Designing a minibinder against an ester cyclase

The target is an ester cyclase from Nitrososphaerota: MSANEPLREIVRKLAKTFNDPQTREMSYFEFYDDSLIIHGFPTNLPRNKEGFKQFIYLLWNAFPDIRIIFDDIIIEENKVVCRYTLLGTHKGEFLGMPPTNKTFRVNGMTIFYFQDKKCVQRWNLVNMTSLIEQLKP

The starting minibinder is: SLEDMDNWELFFLIAKLMRIYMNVRKAKEDNAGDGLIGELADEIMSILETIIDPLVEDLSEQEQQ

All structures and binding outcomes here are computed predictions, and none has been measured in an experiment.

Q: What happens when the binder takes the replacement R19->L in its first helix?

A: The design ranks worse than the start, which remains the current lead. R19 rests against G96 and M97 in a target loop, and with leucine the binder cannot be placed reliably. A shorter, branched side chain may follow this loop less well than flexible arginine.

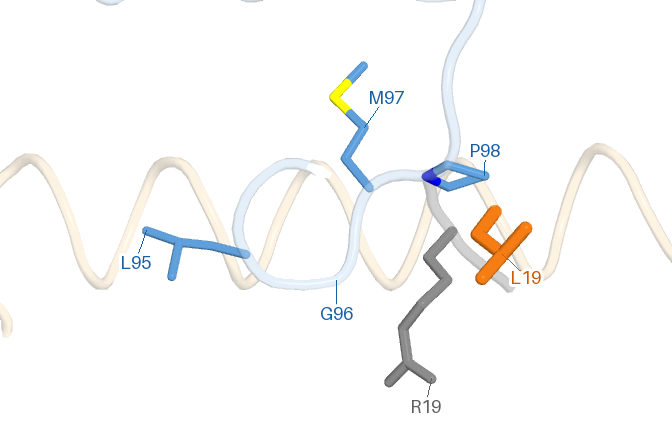
R19->L beside target L95, G96, M97 and P98, with the old side chain gray, the new one orange and target residues blue. Dashes in these pictures mark polar contacts in a single prediction; only those that persist from model to model count as bonds in the text.

Q: How do R25->E in the first helix and E63->T in the second fare together?

A: They rank far worse, and the binding position becomes uncertain. In the current lead, R25 only grazes target P137, whereas E63 hydrogen-bonds to the backbone of target M128 and T129 and to the T129 side chain. Threonine is probably too short to do the same, though either replacement could be responsible.

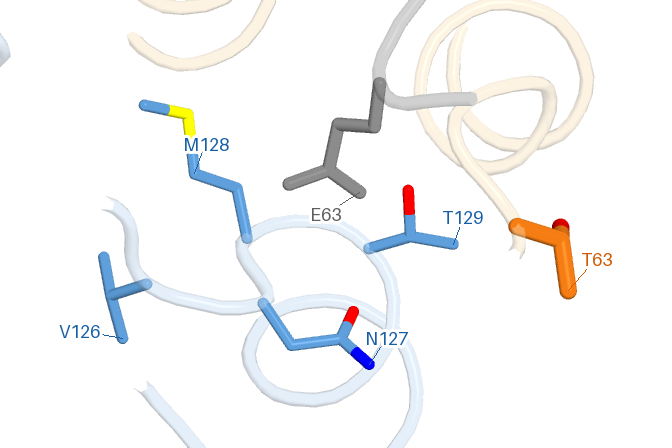
E63->T, overlaid on the earlier pose, with target V126, N127, M128 and T129.

Q: What does L59->T do in the second helix?

A: It is predicted to weaken binding greatly. L59 lies against target M128, and no dependable arrangement emerges with threonine. The small, polar side chain likely gives that methionine too little hydrophobic cover.

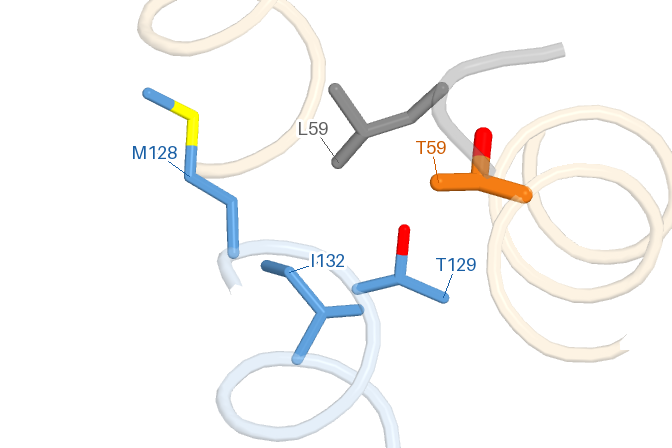
L59->T, overlaid on the earlier pose, with target M128, T129 and I132.

Q: And D53->Y, on the same helix?

A: The predicted effect is strongly negative. D53 forms a salt bridge with target K136, which neutral tyrosine cannot supply. The new complex is too uncertain to inspect, but the result suggests that this charge pairing matters.

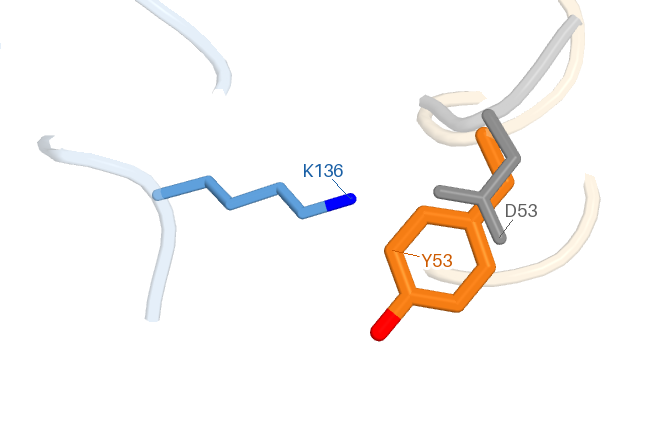
D53->Y beside target K136.

Q: What comes of pairing N7->D in the first helix with L59->F?

A: The design ranks worse, with no trustworthy placement. Both N7 and L59 touch target M128. Aspartate may put an unwelcome charge beside that nonpolar side chain, or phenylalanine may fit it less well than leucine, and the pair cannot separate these possibilities.

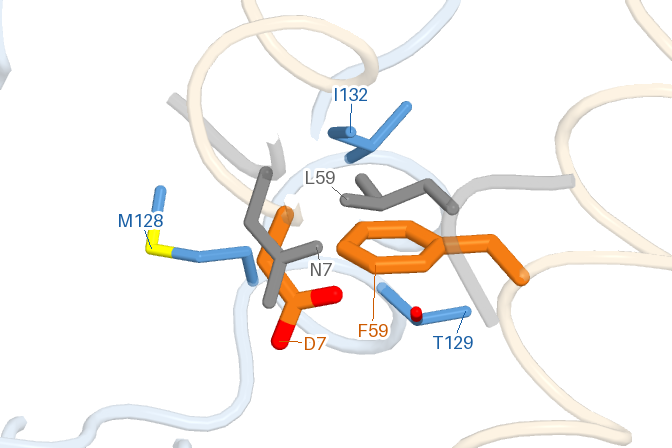
L59->F and N7->D with target M128, T129 and I132.

Q: How does the first helix respond to F12->I with A15->F?

A: This design ranks better and becomes the current lead. F12 touches target P42 and L95, and I12 keeps only L95. A15 reaches just L95, but F15 meets target F94, L95, M97, I132 and L135. The ring plausibly fills a hydrophobic hollow between a target loop and helix, although the credit belongs to the pair. Elsewhere, binder W8 adds packing against target G40, and binder V56 loses its packing against E133.

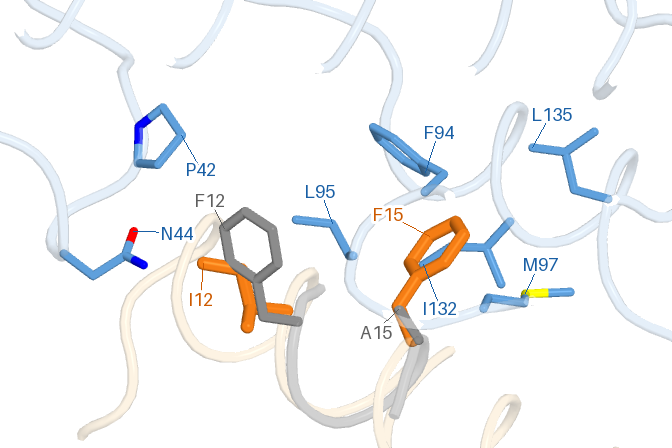
A15->F and F12->I with target P42, N44, F94, L95, M97, I132 and L135.

Q: What is the effect of Q62->R, near the end of the second helix?

A: The predicted effect is positive, and R62 is carried forward. Neither glutamine nor arginine touches the target consistently here, so the contacts do not explain the gain.

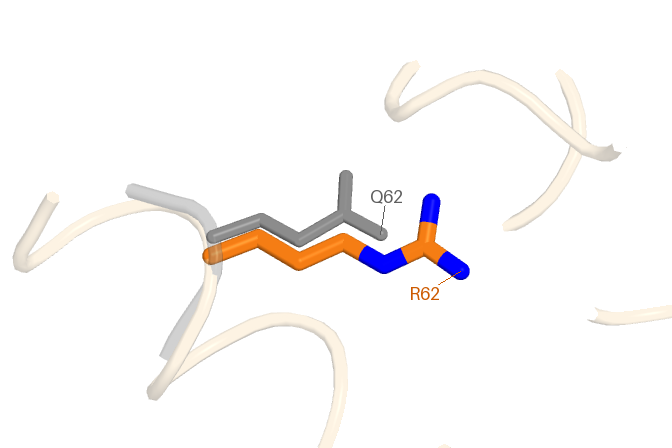
Q62->R, with no target residue near enough to draw.

Q: Suppose I12->F is combined with F15->M?

A: The combination ranks worse than the current lead. F12 adds target P42 and N44 to its contact with L95. M15 keeps target F94, L95 and M97 but gives up I132 and L135, and binder M18 loses target P137. Spanning from loop to helix at position 15 may be worth more than extra reach at position 12.

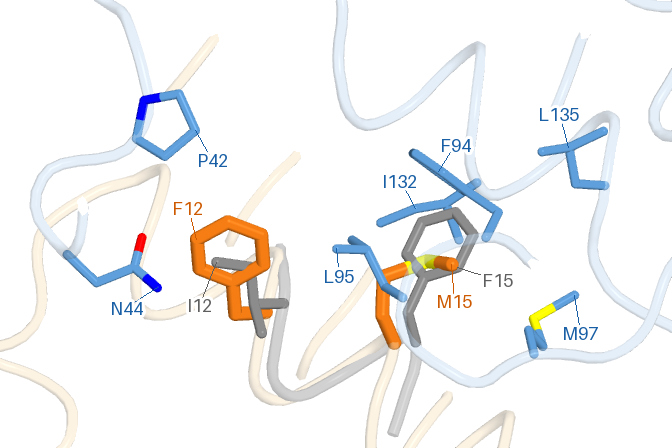
F15->M and I12->F with target P42, N44, F94, L95, M97, I132 and L135.

Q: Where does a design with I12->H and E63->S rank?

A: It ranks far worse, and its position on the target is unresolved. Histidine is a more polar partner for target L95 than isoleucine is. Serine lacks the reach and charge that glutamate brings to its hydrogen bonds with target M128 and T129. Either change could account for the drop.

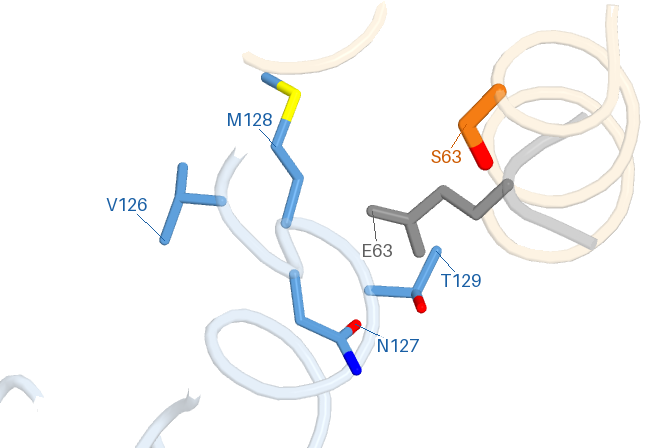
E63->S with target V126, N127, M128 and T129.

Q: What about F11->W and F15->W, a turn apart on the first helix?

A: Together they are predicted to weaken binding sharply, leaving no reliable model of the complex. Both phenylalanines nestle against target F94, L95 and I132, with F11 also reaching M128 and L131. A pair of larger rings may overcrowd this shared space, though neither is tested alone.

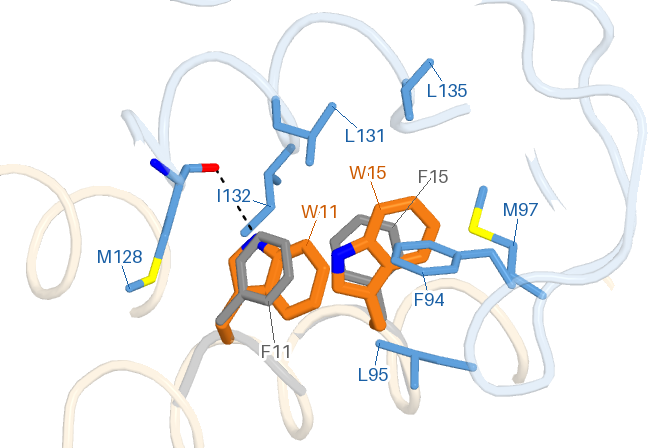
F11->W and F15->W with target F94, L95, M97, M128, L131, I132 and L135.

Q: What follows from S60->R in the second helix?

A: It is predicted to strengthen binding and joins the current lead. S60 touches target T129 and makes a backbone hydrogen bond to it. R60 stays against T129 but trades that bond for a salt bridge with target E133. Binder D6 also gains packing against target T43, as does binder L59 against T129. A long, positive side chain seems to suit this spot beside an acidic residue.

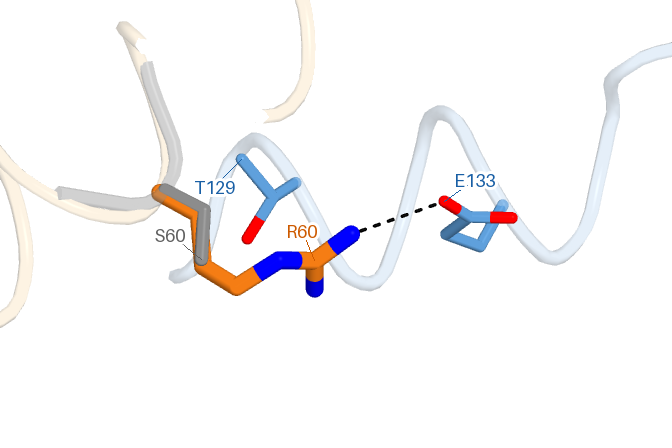
S60->R with target T129 and E133.

Q: How does E9->K, early in the first helix, turn out?

A: It ranks worse. Glutamate and lysine both merely brush target T43, so the contacts offer no reason why the charge reversal hurts.

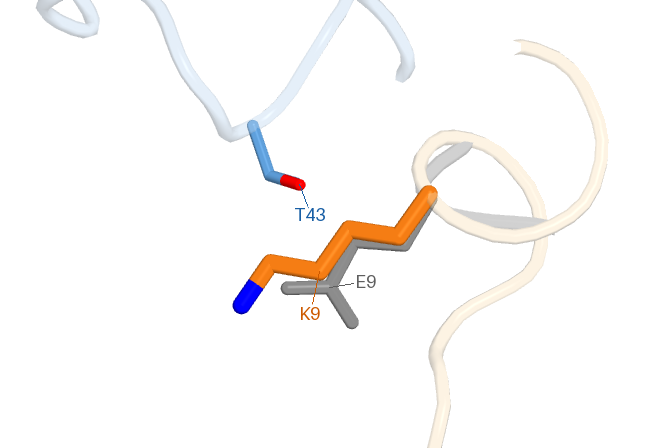
E9->K beside target T43.

Q: What if Y21->R in the first helix accompanies E63->R?

A: The predicted effect is large and negative, and the binder has no well-defined placement. Y21 leans on target P137, a typical pairing of an aromatic ring with proline. E63 can accept hydrogen bonds from the backbone of target M128 and T129, whereas an arginine side chain is a donor. Both losses may contribute.

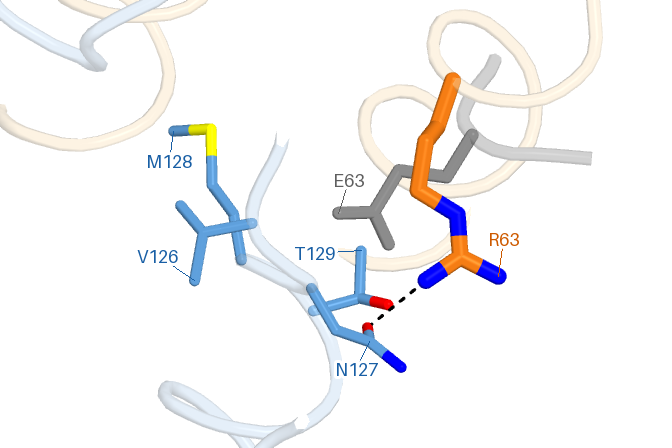
E63->R with target V126, N127, M128 and T129.

Q: How does R25->F compare with the current lead?

A: It ranks worse. R25 only skims target P137, and F25 makes no lasting contact. So small a difference explains little, though leaving a hydrophobic ring without a partner may be unfavorable.

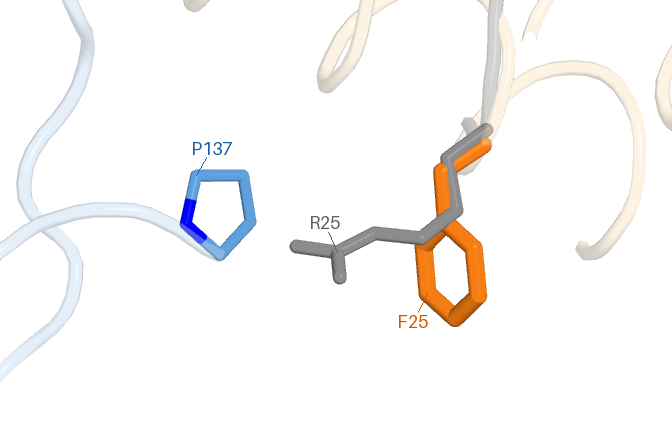
R25->F with target P137.

Q: What does R60->K change?

A: The ranking is about the same, and the current lead keeps R60. K60 still lies against target T129 but lacks the salt bridge to E133. That bridge therefore seems dispensable, and the advantage over serine may come from length or general positive charge.

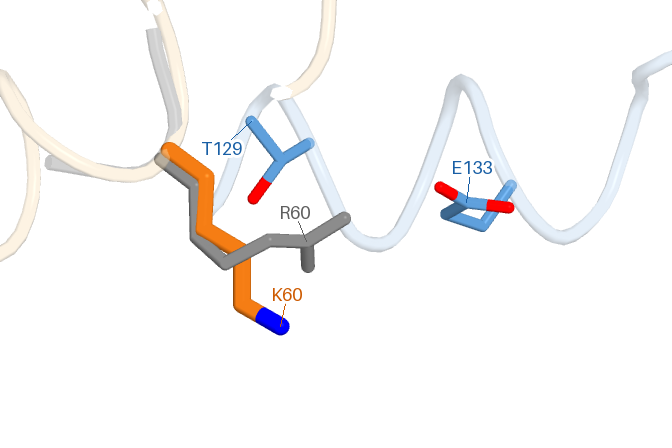
R60->K with target T129 and E133.

Q: What results from W8->L and M18->V, both in the first helix?

A: The design ranks far worse and cannot be positioned with confidence. W8 fits against target G40, F41, P42, F55 and M128 and hydrogen-bonds to the G40 backbone. Leucine has neither its broad ring nor its side-chain donor. M18 extends to target M97, I132, K136 and P137, probably farther than valine can stretch. The share due to each replacement is unknown.

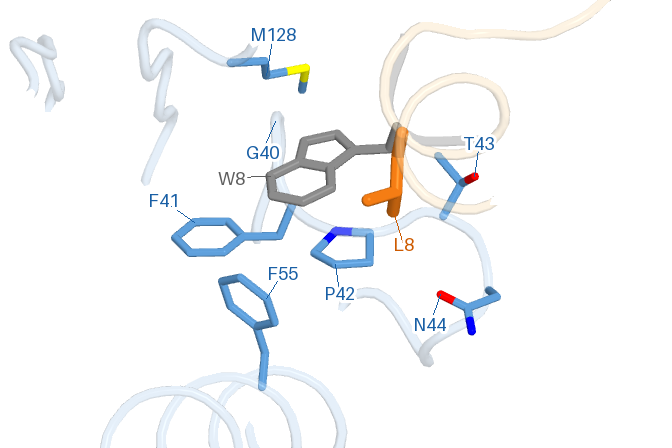
W8->L, overlaid on the earlier pose, with target G40 through N44, F55 and M128.

Q: And M18->T by itself?

A: It is predicted to weaken binding greatly. T18 keeps target M97 and P137 but loses I132 and K136. Binder Y21 also parts from target P137, and binder M22 from target T100. Methionine's long, nonpolar side chain appears to link the target's loops and helix while helping its neighbors stay seated.

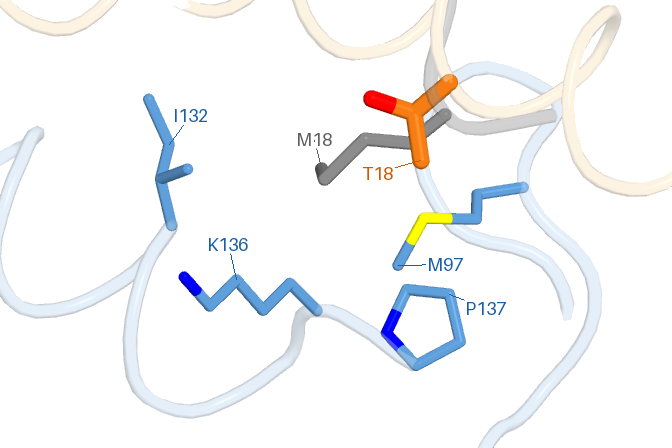
M18->T with target M97, I132, K136 and P137.

Q: How do P54->F and V56->I fare in the second helix?

A: They rank better, and both are kept. V56 has only glancing contact with target T129, I132 and E133, while the larger I56 settles against I132 and E133. Position 54 has no consistent contact before or after, but removing a proline may make the helix more regular. Either effect could lie behind the gain.

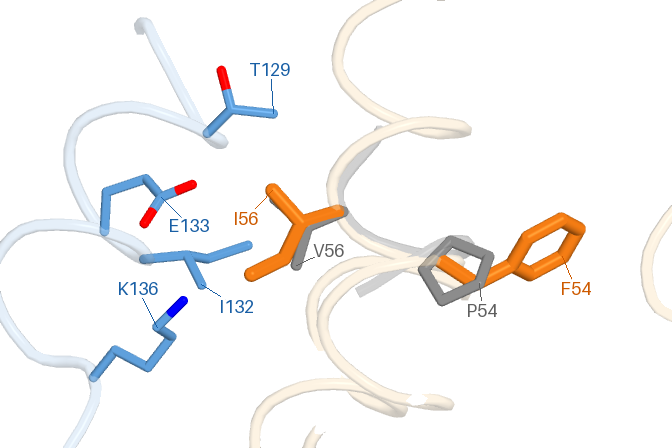
V56->I and P54->F with target T129, I132, E133 and K136.

The best design overall carries F12->I, A15->F, P54->F, V56->I, S60->R and Q62->R. It ranks far better than the start, and its interface is predicted with confidence.

Its sequence is: SLEDMDNWELFILIFKLMRIYMNVRKAKEDNAGDGLIGELADEIMSILETIIDFLIEDLREREQQ

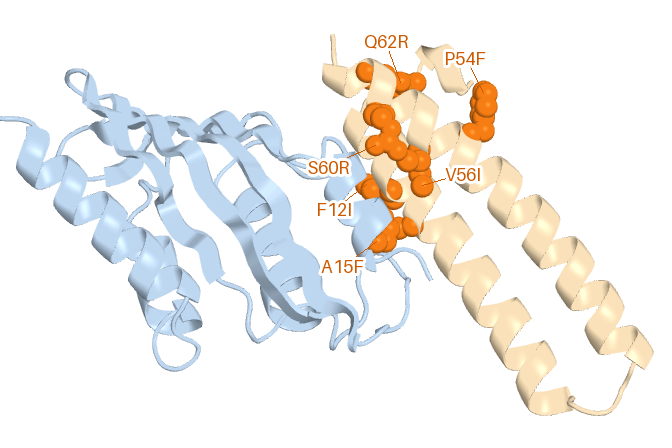
The whole final complex, with the target pale blue, the binder pale orange and side chains that differ from the start as orange spheres.

The predictions favor a binder whose first helix lays large hydrophobic side chains across target F94, L95, M97, M128 and I132. That means phenylalanine at binder positions 11 and 15, accompanied by isoleucine at 12, and a long methionine at 18. Binder W8 supplies a broad ring and a hydrogen bond at the target's G40 loop, while Y21 and M22 cover target P137.

On the second helix, they favor aspartate at 53 facing target K136, leucine at 59 against M128, and arginine or lysine at 60 beside T129. Glutamate at 63 bonds to the target backbone, and every design replacing it ranks far worse, although each carries another replacement too. I56 with F54 is favored as a pair, and R62 is favored for reasons the contacts do not show.

The predictions argue against small polar residues at 18 or 59, tryptophans at both 11 and 15, and giving up the acidic side chains at 53 or 63. They also advise care with binder E9, R19 and R25, where the replacements tried rank worse even though these residues lie at the edge of the interface.